Editing an antibody against a PqqD family protein

The target is a PqqD family protein from Bacteroidales, or possibly one domain of it. The binder is an antibody Fv, made of a VH and a VL chain.

Target sequence: MRIKEGFKMRTLGNEFIIVGEGLAQVNFNKMISLNHTAAYLWQEVFGKEFTNADLVKLLLDKYEVTEEVATADVDNLVKKWIEAGLVEE

Starting design: VH: QVQLVQSGAEVKKPGASVKVSCKVSGYNFKRYIVHWVRQAPGKGLEWMGGFASYVDTAIYAQKFQGRVTMTEDTSTDTAYMELSSLRSEDTAVYYCATHKISSFGGVSLDPWGQGTLVTVSS VL: QSVVTQPPSVSAAPGQKVTISCSGSSSDFAGMKISWYQQLPGTAPKLLIYDNSNRPSGIPDRFSGSKSGTSATLGITGLQTGDEADYYCGTWDDSLNGFVFGGGTKLTVL

Folding the sequences together gives this model.
Amino acid sequence: MRIKEGFKMRTLGNEFIIVGEGLAQVNFNKMISLNHTAAYLWQEVFGKEFTNADLVKLLLDKYEVTEEVATADVDNLVKKWIEAGLVEE
Amino acid sequence: QVQLVQSGAEVKKPGASVKVSCKVSGYNFKRYIVHWVRQAPGKGLEWMGGFASYVDTAIYAQKFQGRVTMTEDTSTDTAYMELSSLRSEDTAVYYCATHKISSFGGVSLDPWGQGTLVTVSS
Amino acid sequence: QSVVTQPPSVSAAPGQKVTISCSGSSSDFAGMKISWYQQLPGTAPKLLIYDNSNRPSGIPDRFSGSKSGTSATLGITGLQTGDEADYYCGTWDDSLNGFVFGGGTKLTVL
């Protein structure tokens, strides 16, 4: 899967917000907050093809978490990104 | 906890403008989008538009395009809706309501202001 | 034209269950996130359900939401006279780039 074109991550203080820009108009339905972990994953895979396994590996490499916890967190995050229309498969 | 308090009722003549205020407390403007919804007497809810201060962008319902302006003043935590060229059909209760930017996306409106009655009569 | 349609009224006796429908006319309805609002007489609307089925804090579990195909449903069990209100569904419509409400349903508790 890949993050769709026209979505940008912006920071404001300690917050991370995904917004549509340019040809992808501002759409209030698709303004999404990310926590620090999700923002890290977004930055690592932006502009690349990726899988859930790739995201799990990124979490295991950076954080002290079990594979089971990382897999569950990634599955939930990817489900949210798909439902929000932020990614293409 | 977010609370929204609106300005008082207004009586206007046809052709005038009205500017309704919505004071927000407990609010980080960057995390919330303020929407405006009106309700004519005995009628349903009608979305007018919203303003996202994070991207400094308003989106207006097509019906109000060209007559409505939505702004925010971050120094006073106050949102404004101005409707021009008023007609009797614009007689309604005008609500502000918030939409929290969340990790799942979507638009849902919670909480709401108490409403501001605007009466347009000659 | 409304993107979503509601019956104008429903009624049921105290203690019973009622459902209120919110019907979409397009294939895009399946991807829409439906929210439900209660408006008691003389008051501002209040969010009951968001994202099709989620209750905000403070909403009792006798209020439920579901969605399938071209229809969303608000369910209310254990009806009370205080539930007598107007109920609205609402959703963001990407094609209009805006939020839309259904026409509202008046609930009478007899």

The site spans strands bearing the target's Arg10, Leu12, Glu15, Ile17 and Val19, a loop from Val26 to Ser33, and a helix bearing Lys80. Antibody residues are marked VH or VL and numbered sequentially along each chain, and unmarked residues are the target's. The complexes described here are computer models, and every binding outcome is a prediction drawn from them. Each variant is made from, and compared with, the best design so far, called the reference.

The first variant has valine in place of VH Thr57, a CDR-H2 residue that rests against the target's Val26. It looks like neither a better nor a worse binder than the reference in the prediction, and is set aside. Valine is about the size of threonine and makes the same contact, so the hydroxyl seems to matter little.

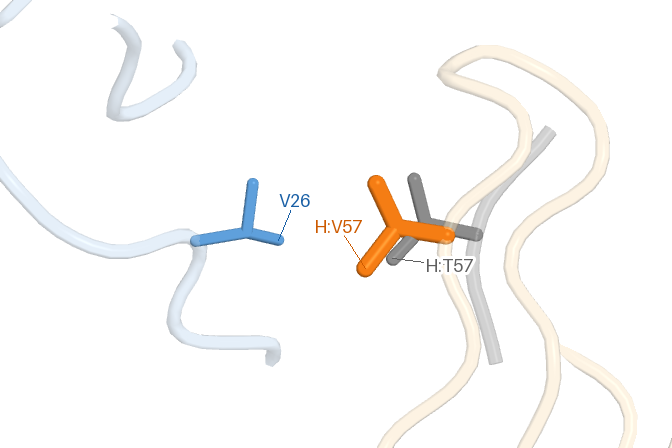
Valine in place of VH Thr57 beside Val26, with the old side chain gray, the new one orange and target residues blue. These views use one predicted model apiece and draw its polar contacts as dashes; the text follows the consensus of the predictions, so the two can differ.

In CDR-H3, tyrosines go in place of VH Ser102 and VH Gly106, which form backbone-to-backbone hydrogen bonds with the target's Ser33 and Asn29, respectively. Taken together, the edits are predicted to disfavor binding. The model finds no reliable way to dock the variant. Large rings may crowd a loop that runs so close to the target's backbone, though either edit could be responsible.

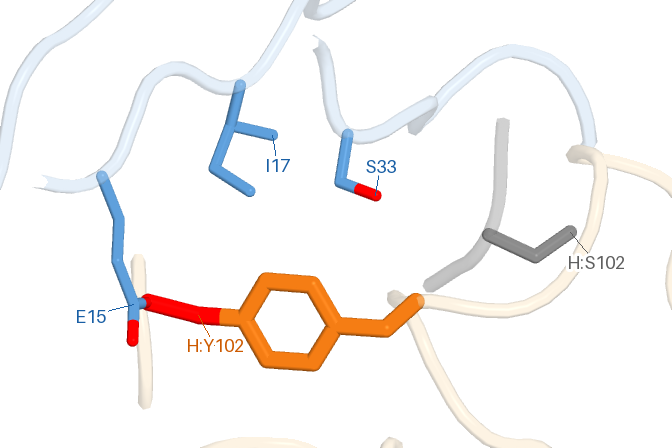
Tyrosine in place of VH Ser102, with the target's Glu15, Ile17 and Ser33.

Next comes arginine in place of VL Trp92, a CDR-L3 residue that hydrogen-bonds to the target's Asn27 and lies against Phe28 and Asn29. The computed call is strongly unfavorable, and the antibody's placement becomes uncertain. Tryptophan offers a broad, flat surface and a hydrogen-bond donor in one rigid piece. Arginine can donate too, but its flexible, charged chain is probably a poor substitute for the ring.

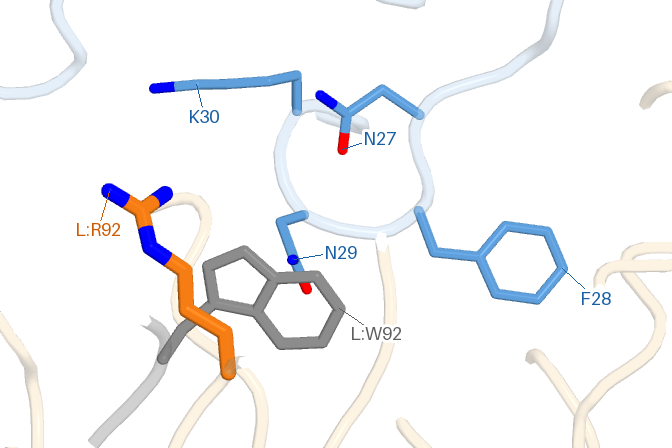
Arginine in place of VL Trp92, with the target's Asn27, Phe28, Asn29 and Lys30.

Another variant pairs glutamine in place of VL Trp92 with methionine in place of VH His35, in CDR-H1. Both original rings touch the target's Phe28. This binder is predicted to underperform the reference by a wide margin, and no dependable complex emerges. Losing the tryptophan may be enough to explain that, so the methionine's effect is unknown.

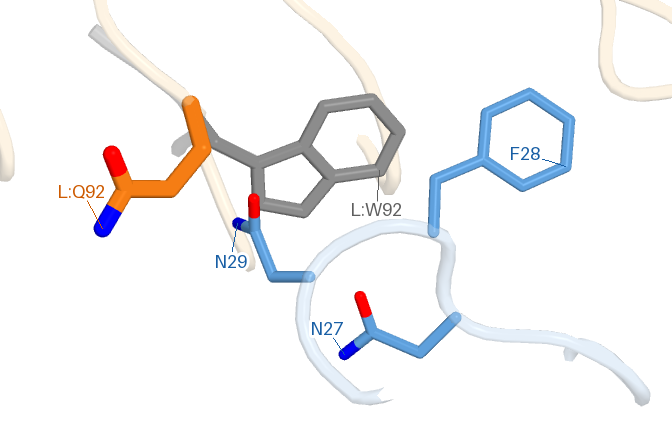
Glutamine in place of VL Trp92, with the target's Asn27, Phe28 and Asn29.

Back in CDR-H3, tryptophan goes in place of VH Val107, which contacts the target's Phe28 and Asn29 and hydrogen-bonds to the latter through its backbone. Carrying this edit, the binder is impaired in predicted binding. The tryptophan touches and hydrogen-bonds to Asn29 but leaves Phe28. VH Gly106 loses its backbone bond to Asn29 and VH Ile33 loses Met31, while VH Phe104 gains Ile32, Trp81 and Ala84. The bulk seems to shift the loop, and the new contacts apparently do not compensate.

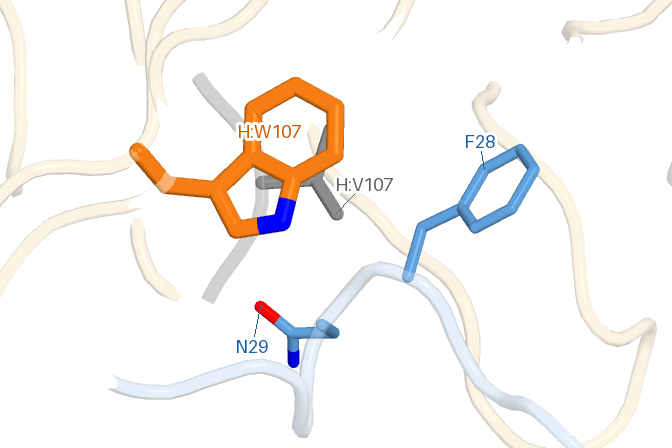
Tryptophan in place of VH Val107, with the target's Phe28 and Asn29.

With leucine in place of VH His99, the edit falls on another CDR-H3 neighbor of the target's Phe28. The modeled variant looks like a worse binder than the reference. Leucine only grazes Phe28, and VH Val55 loses contact with Met31. A flat histidine ring probably meets the phenyl ring better than a branched chain does, even a more hydrophobic one.

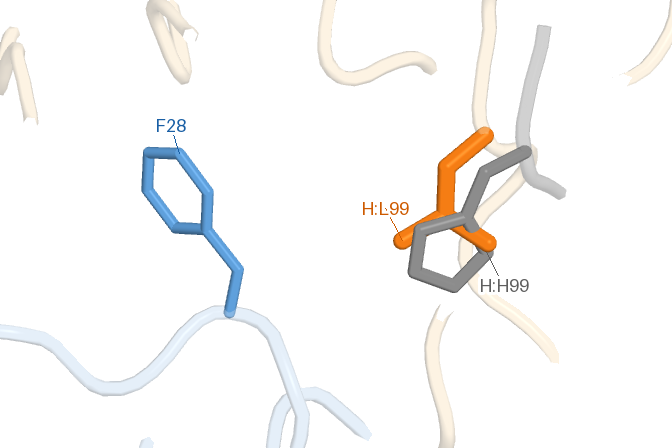
Leucine in place of VH His99, with the target's Phe28.

The next variant has valine in place of both VH Lys30, which touches the target's Leu12 from CDR-H1, and VH Thr57, next to Val26. Together, the edits are predicted to favor binding, and this becomes the reference. VH Val30 contacts Glu15 as well as Leu12, VH Phe29 now reaches Leu12, and VH Val57 stays on Val26. Since the edit at VH 57 is neutral alone, VH Val30 is the likely source of the gain, perhaps because a compact nonpolar group lets the loop settle against the leucine.

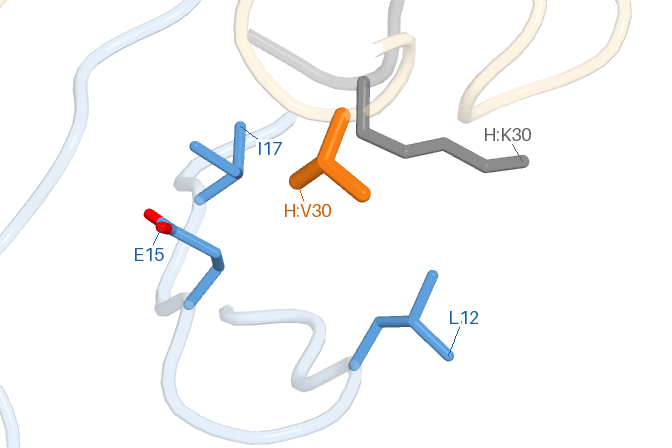
Valine in place of VH Lys30, with the target's Leu12, Glu15 and Ile17.

Lysine then returns in place of VH Val30, beside the target's Leu12 and Glu15, along with valine in place of VH Ile33, which touches Phe28 and Met31. The computed call is unfavorable. The recently gained Glu15 and Leu12 contacts disappear, and the shorter VH Val33 reaches only Phe28. VH Ile59 also loses Val26, and VL Trp92 packs less against Asn27. The reversal could account for the decline, leaving the cost of VH Val33 unclear.

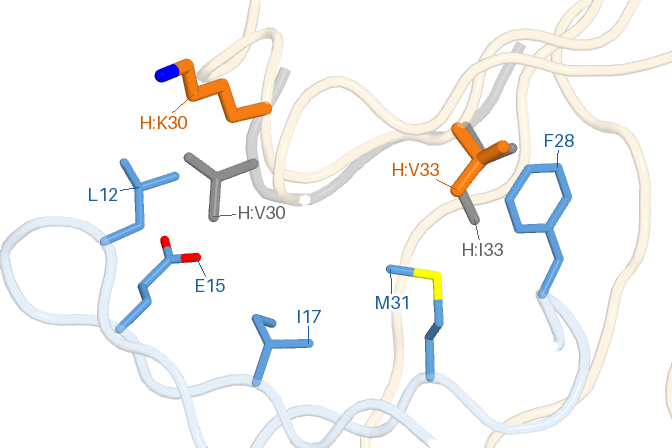
Lysine in place of VH Val30 and valine in place of VH Ile33, with the target's Leu12, Glu15, Ile17, Phe28 and Met31.

In CDR-H3, asparagine goes in place of VH Gly105, which only brushes the target's Asn29, Met31 and Ile32. The binder is predicted to outperform the reference and takes its place. VH Asn105 lies against both Asn29 and the helical Ala84. VL Lys33 gains a salt bridge to Glu83, VL Asp94 gains a hydrogen bond to Asn29, and VH Gly106 trades its backbone-to-backbone bond for another hydrogen bond to Asn29. Some packing on Met31 and Asn27 is lost. The new side chain plausibly fills a gap between the target's loop and helix, helping VL engage.

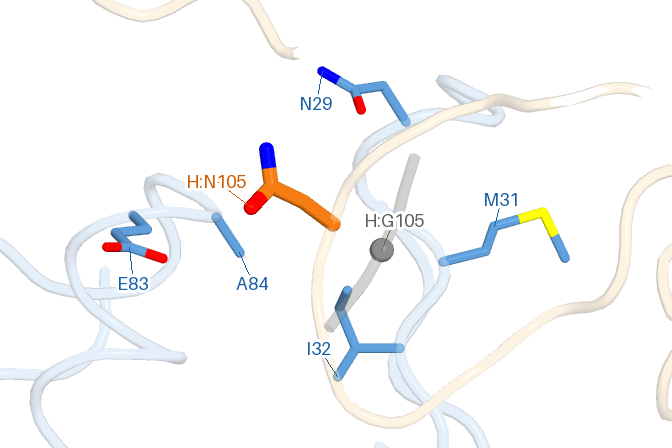
Asparagine in place of VH Gly105, with the target's Asn29, Met31, Ile32, Glu83 and Ala84.

Two CDR-L3 edits follow: methionine in place of VL Trp92, on the target's Asn27, Phe28 and Asn29, and histidine in place of VL Asp94, which hydrogen-bonds to both asparagines. Carrying them, the binder is severely impaired in predicted binding and has no trustworthy docked position. The edits cannot be separated, but the result fits the idea that a flexible chain, even a nonpolar one, cannot replace this tryptophan.

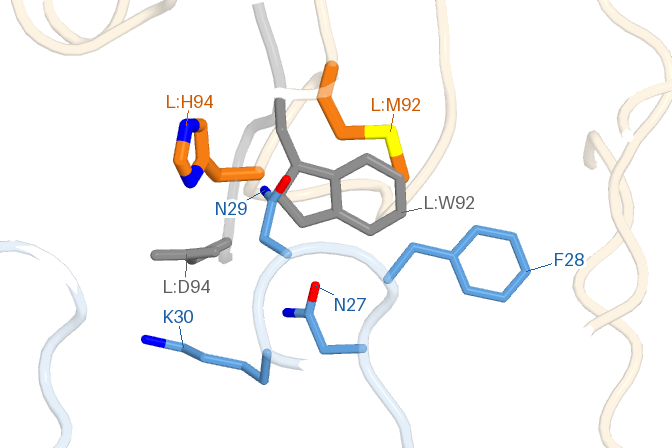
Methionine in place of VL Trp92 and histidine in place of VL Asp94, with the target's Asn27, Phe28, Asn29 and Lys30.

Another pair is tryptophan in place of VH Tyr54 and glycine in place of VH Ser103. The CDR-H2 tyrosine hydrogen-bonds to the backbone of the target's Arg10 and covers Arg10, Leu12 and Ile17. The CDR-H3 serine hydrogen-bonds to Lys80 and, through its backbone, to Ser33. In the model, the variant looks like a far worse binder than the reference. Tryptophan keeps Leu12 and Ile17 and adds Val19 and Met31, but leaves Arg10, while glycine keeps only the Ser33 bond. VH Val55 loses Met31 and VH Ile59 loses Val26. Each edit removes a bonding hydroxyl, and either loss may matter.

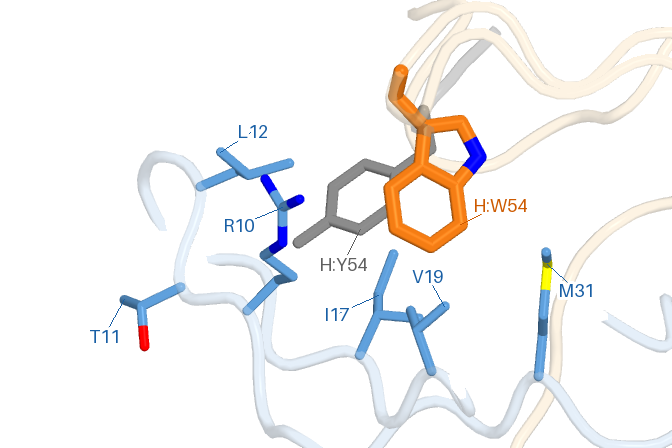
Tryptophan in place of VH Tyr54, with the target's Arg10, Thr11, Leu12, Ile17, Val19 and Met31.

Tryptophan in place of VH Ser103 changes that partner of the target's Lys80 and Ser33 by itself. Taken on its own, the edit is predicted to disfavor binding. The backbone bond to Ser33 survives, but the ring leans on Lys80 without hydrogen-bonding to it. Elsewhere, VH Tyr54 gains a backbone bond to Arg10 and VH Ile59 loses Val26. As with glycine, the lysine loses a hydrogen-bond acceptor, which suggests that the small hydroxyl is worth more than added surface.

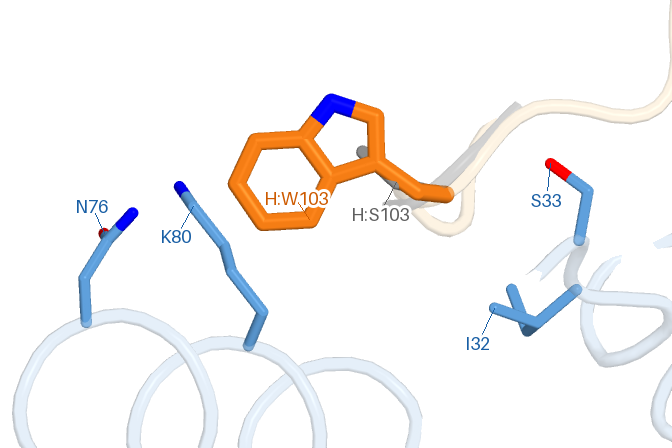
Tryptophan in place of VH Ser103, with the target's Ile32, Ser33, Asn76 and Lys80.

Arginine goes in place of VH Val57, the neighbor of the target's Val26. The computed call is neutral, and the reference keeps its valine. Arginine also touches Val26. With threonine, valine and arginine faring alike, this position probably has room to point a polar group toward water.

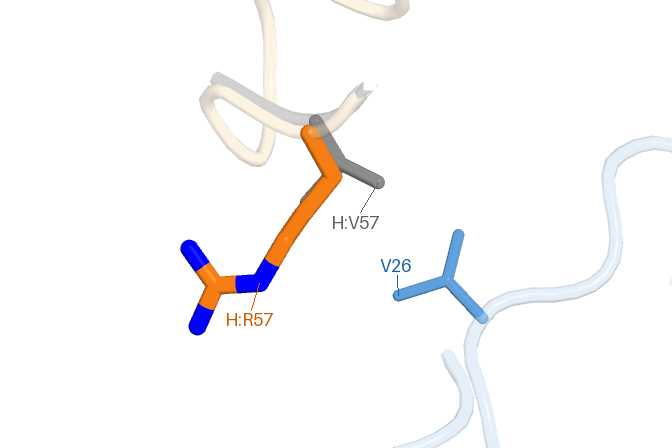
Arginine in place of VH Val57, with the target's Val26.

Serine in place of VH Asn105 shortens the side chain lying between the target's Asn29 and Ala84. The binder is predicted to underperform the reference by a long way. Serine keeps Ala84 but misses Asn29, and VH Gly106 regains its earlier backbone-to-backbone bond. Like glycine, serine seems too short to span the gap, although the contacts do not fully explain so large a drop.

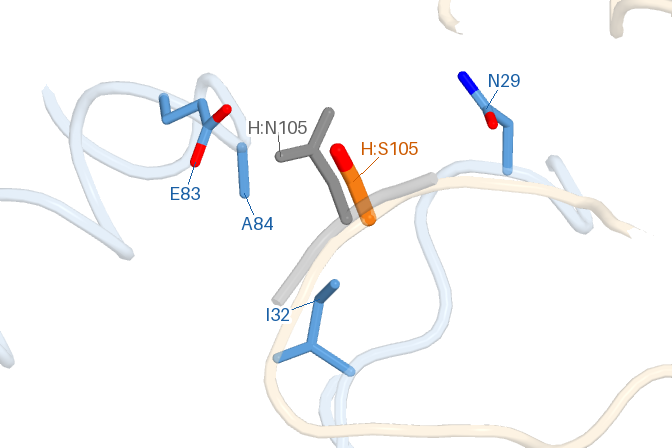
Serine in place of VH Asn105, with the target's Asn29, Ile32, Glu83 and Ala84.

Leucines go in place of VH Phe51, a CDR-H2 residue that scarcely meets the target's Phe28, and VL Asp94, which hydrogen-bonds to Asn27 and Asn29. Carrying both, the binder is impaired in predicted binding. VH Leu51 remains marginal, and VL Leu94 only skims Asn27. Packing shifts elsewhere, with gains on Asn27, Met31 and Ser33 and losses on Phe28, Asn29 and Met31. The missing aspartate hydrogen bonds are a plausible cause, but neither edit is tried alone.

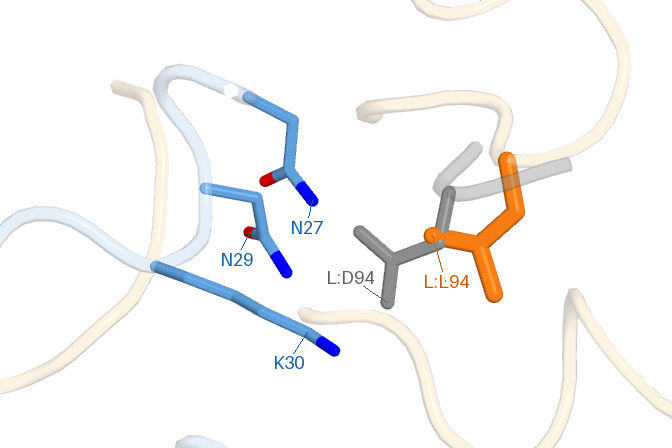
Leucine in place of VL Asp94, with the target's Asn27, Asn29 and Lys30.

The next variant has tryptophan in place of VH Ile33, against the target's Phe28, and tyrosine in place of VH Phe104, against Lys80. It looks like a much worse binder than the reference in the prediction, and its docking is unresolved. Tryptophan may overfill the space by Phe28, though the tyrosine's added hydroxyl could also contribute.

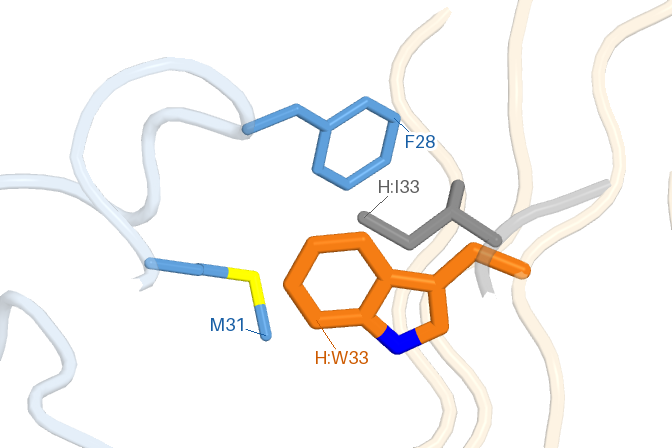
Tryptophan in place of VH Ile33, with the variant laid onto the reference's pose and the target's Phe28 and Met31 drawn.

Arginine in place of VH Ile33 changes the same contact with the target's Phe28. Taken on its own, it is predicted to disfavor binding strongly, and the model settles on no convincing arrangement. A long, charged side chain is likely hard to bury beside Phe28 and Met31.

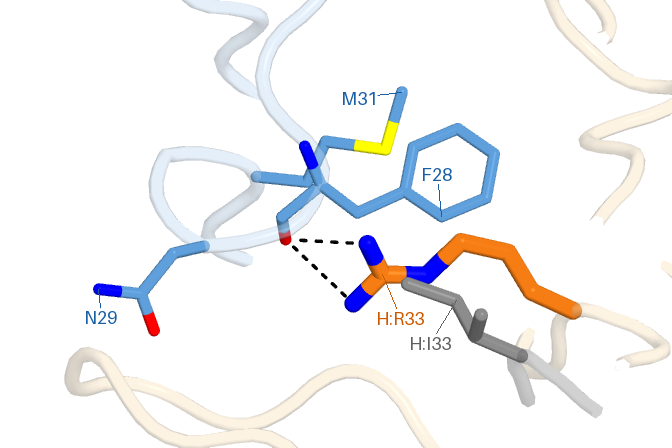
Arginine in place of VH Ile33, with the target's Phe28, Asn29 and Met31.

The best design overall carries valine in place of VH Lys30, valine in place of VH Thr57 and asparagine in place of VH Gly105. It is predicted to bind far better than the starting design, and its interface is modeled with confidence.

Final design: VH: QVQLVQSGAEVKKPGASVKVSCKVSGYNFVRYIVHWVRQAPGKGLEWMGGFASYVDVAIYAQKFQGRVTMTEDTSTDTAYMELSSLRSEDTAVYYCATHKISSFNGVSLDPWGQGTLVTVSS VL: QSVVTQPPSVSAAPGQKVTISCSGSSSDFAGMKISWYQQLPGTAPKLLIYDNSNRPSGIPDRFSGSKSGTSATLGITGLQTGDEADYYCGTWDDSLNGFVFGGGTKLTVL

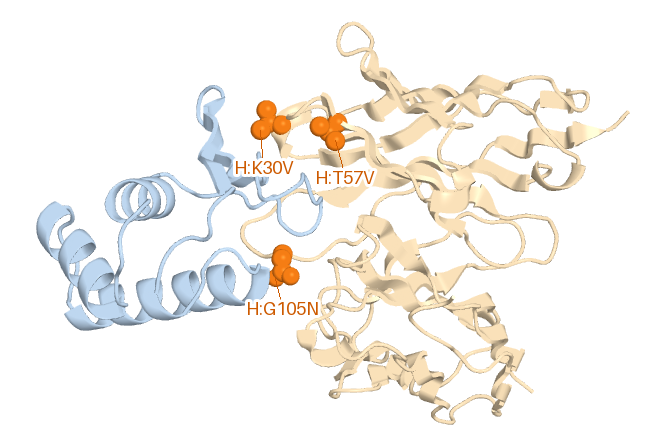
The whole final complex, with the target pale blue, the binder pale orange and the side chains that differ from the start as orange spheres.

The predictions favor a binder that closely surrounds the target's Phe28, with tryptophan at VL 92, histidine at VH 99 and medium-sized nonpolar side chains at VH 33 and VH 107. The neighboring Asn27 and Asn29 suit polar partners such as VL Asp94, while asparagine at VH 105 spans Asn29 and Ala84 and comes with a salt bridge from VL Lys33 to Glu83. Lys80 appears to prefer a small hydrogen-bond acceptor at VH 103. On the strands, the favored design sets valine at VH 30 against Leu12, keeps VH Arg31 paired with Glu15, and retains the VH Tyr54 hydrogen bond to Arg10. VH 57 tolerates varied chemistry.

The predictions argue against replacing VL Trp92 with a flexible chain, putting arginine at VH 33, shortening VH Asn105 or placing tryptophan at VH 103 or VH 107. Paired edits also suggest caution with large rings at VH 33, VH 102 and VH 106, and with giving up hydrogen bonds for nonpolar surface.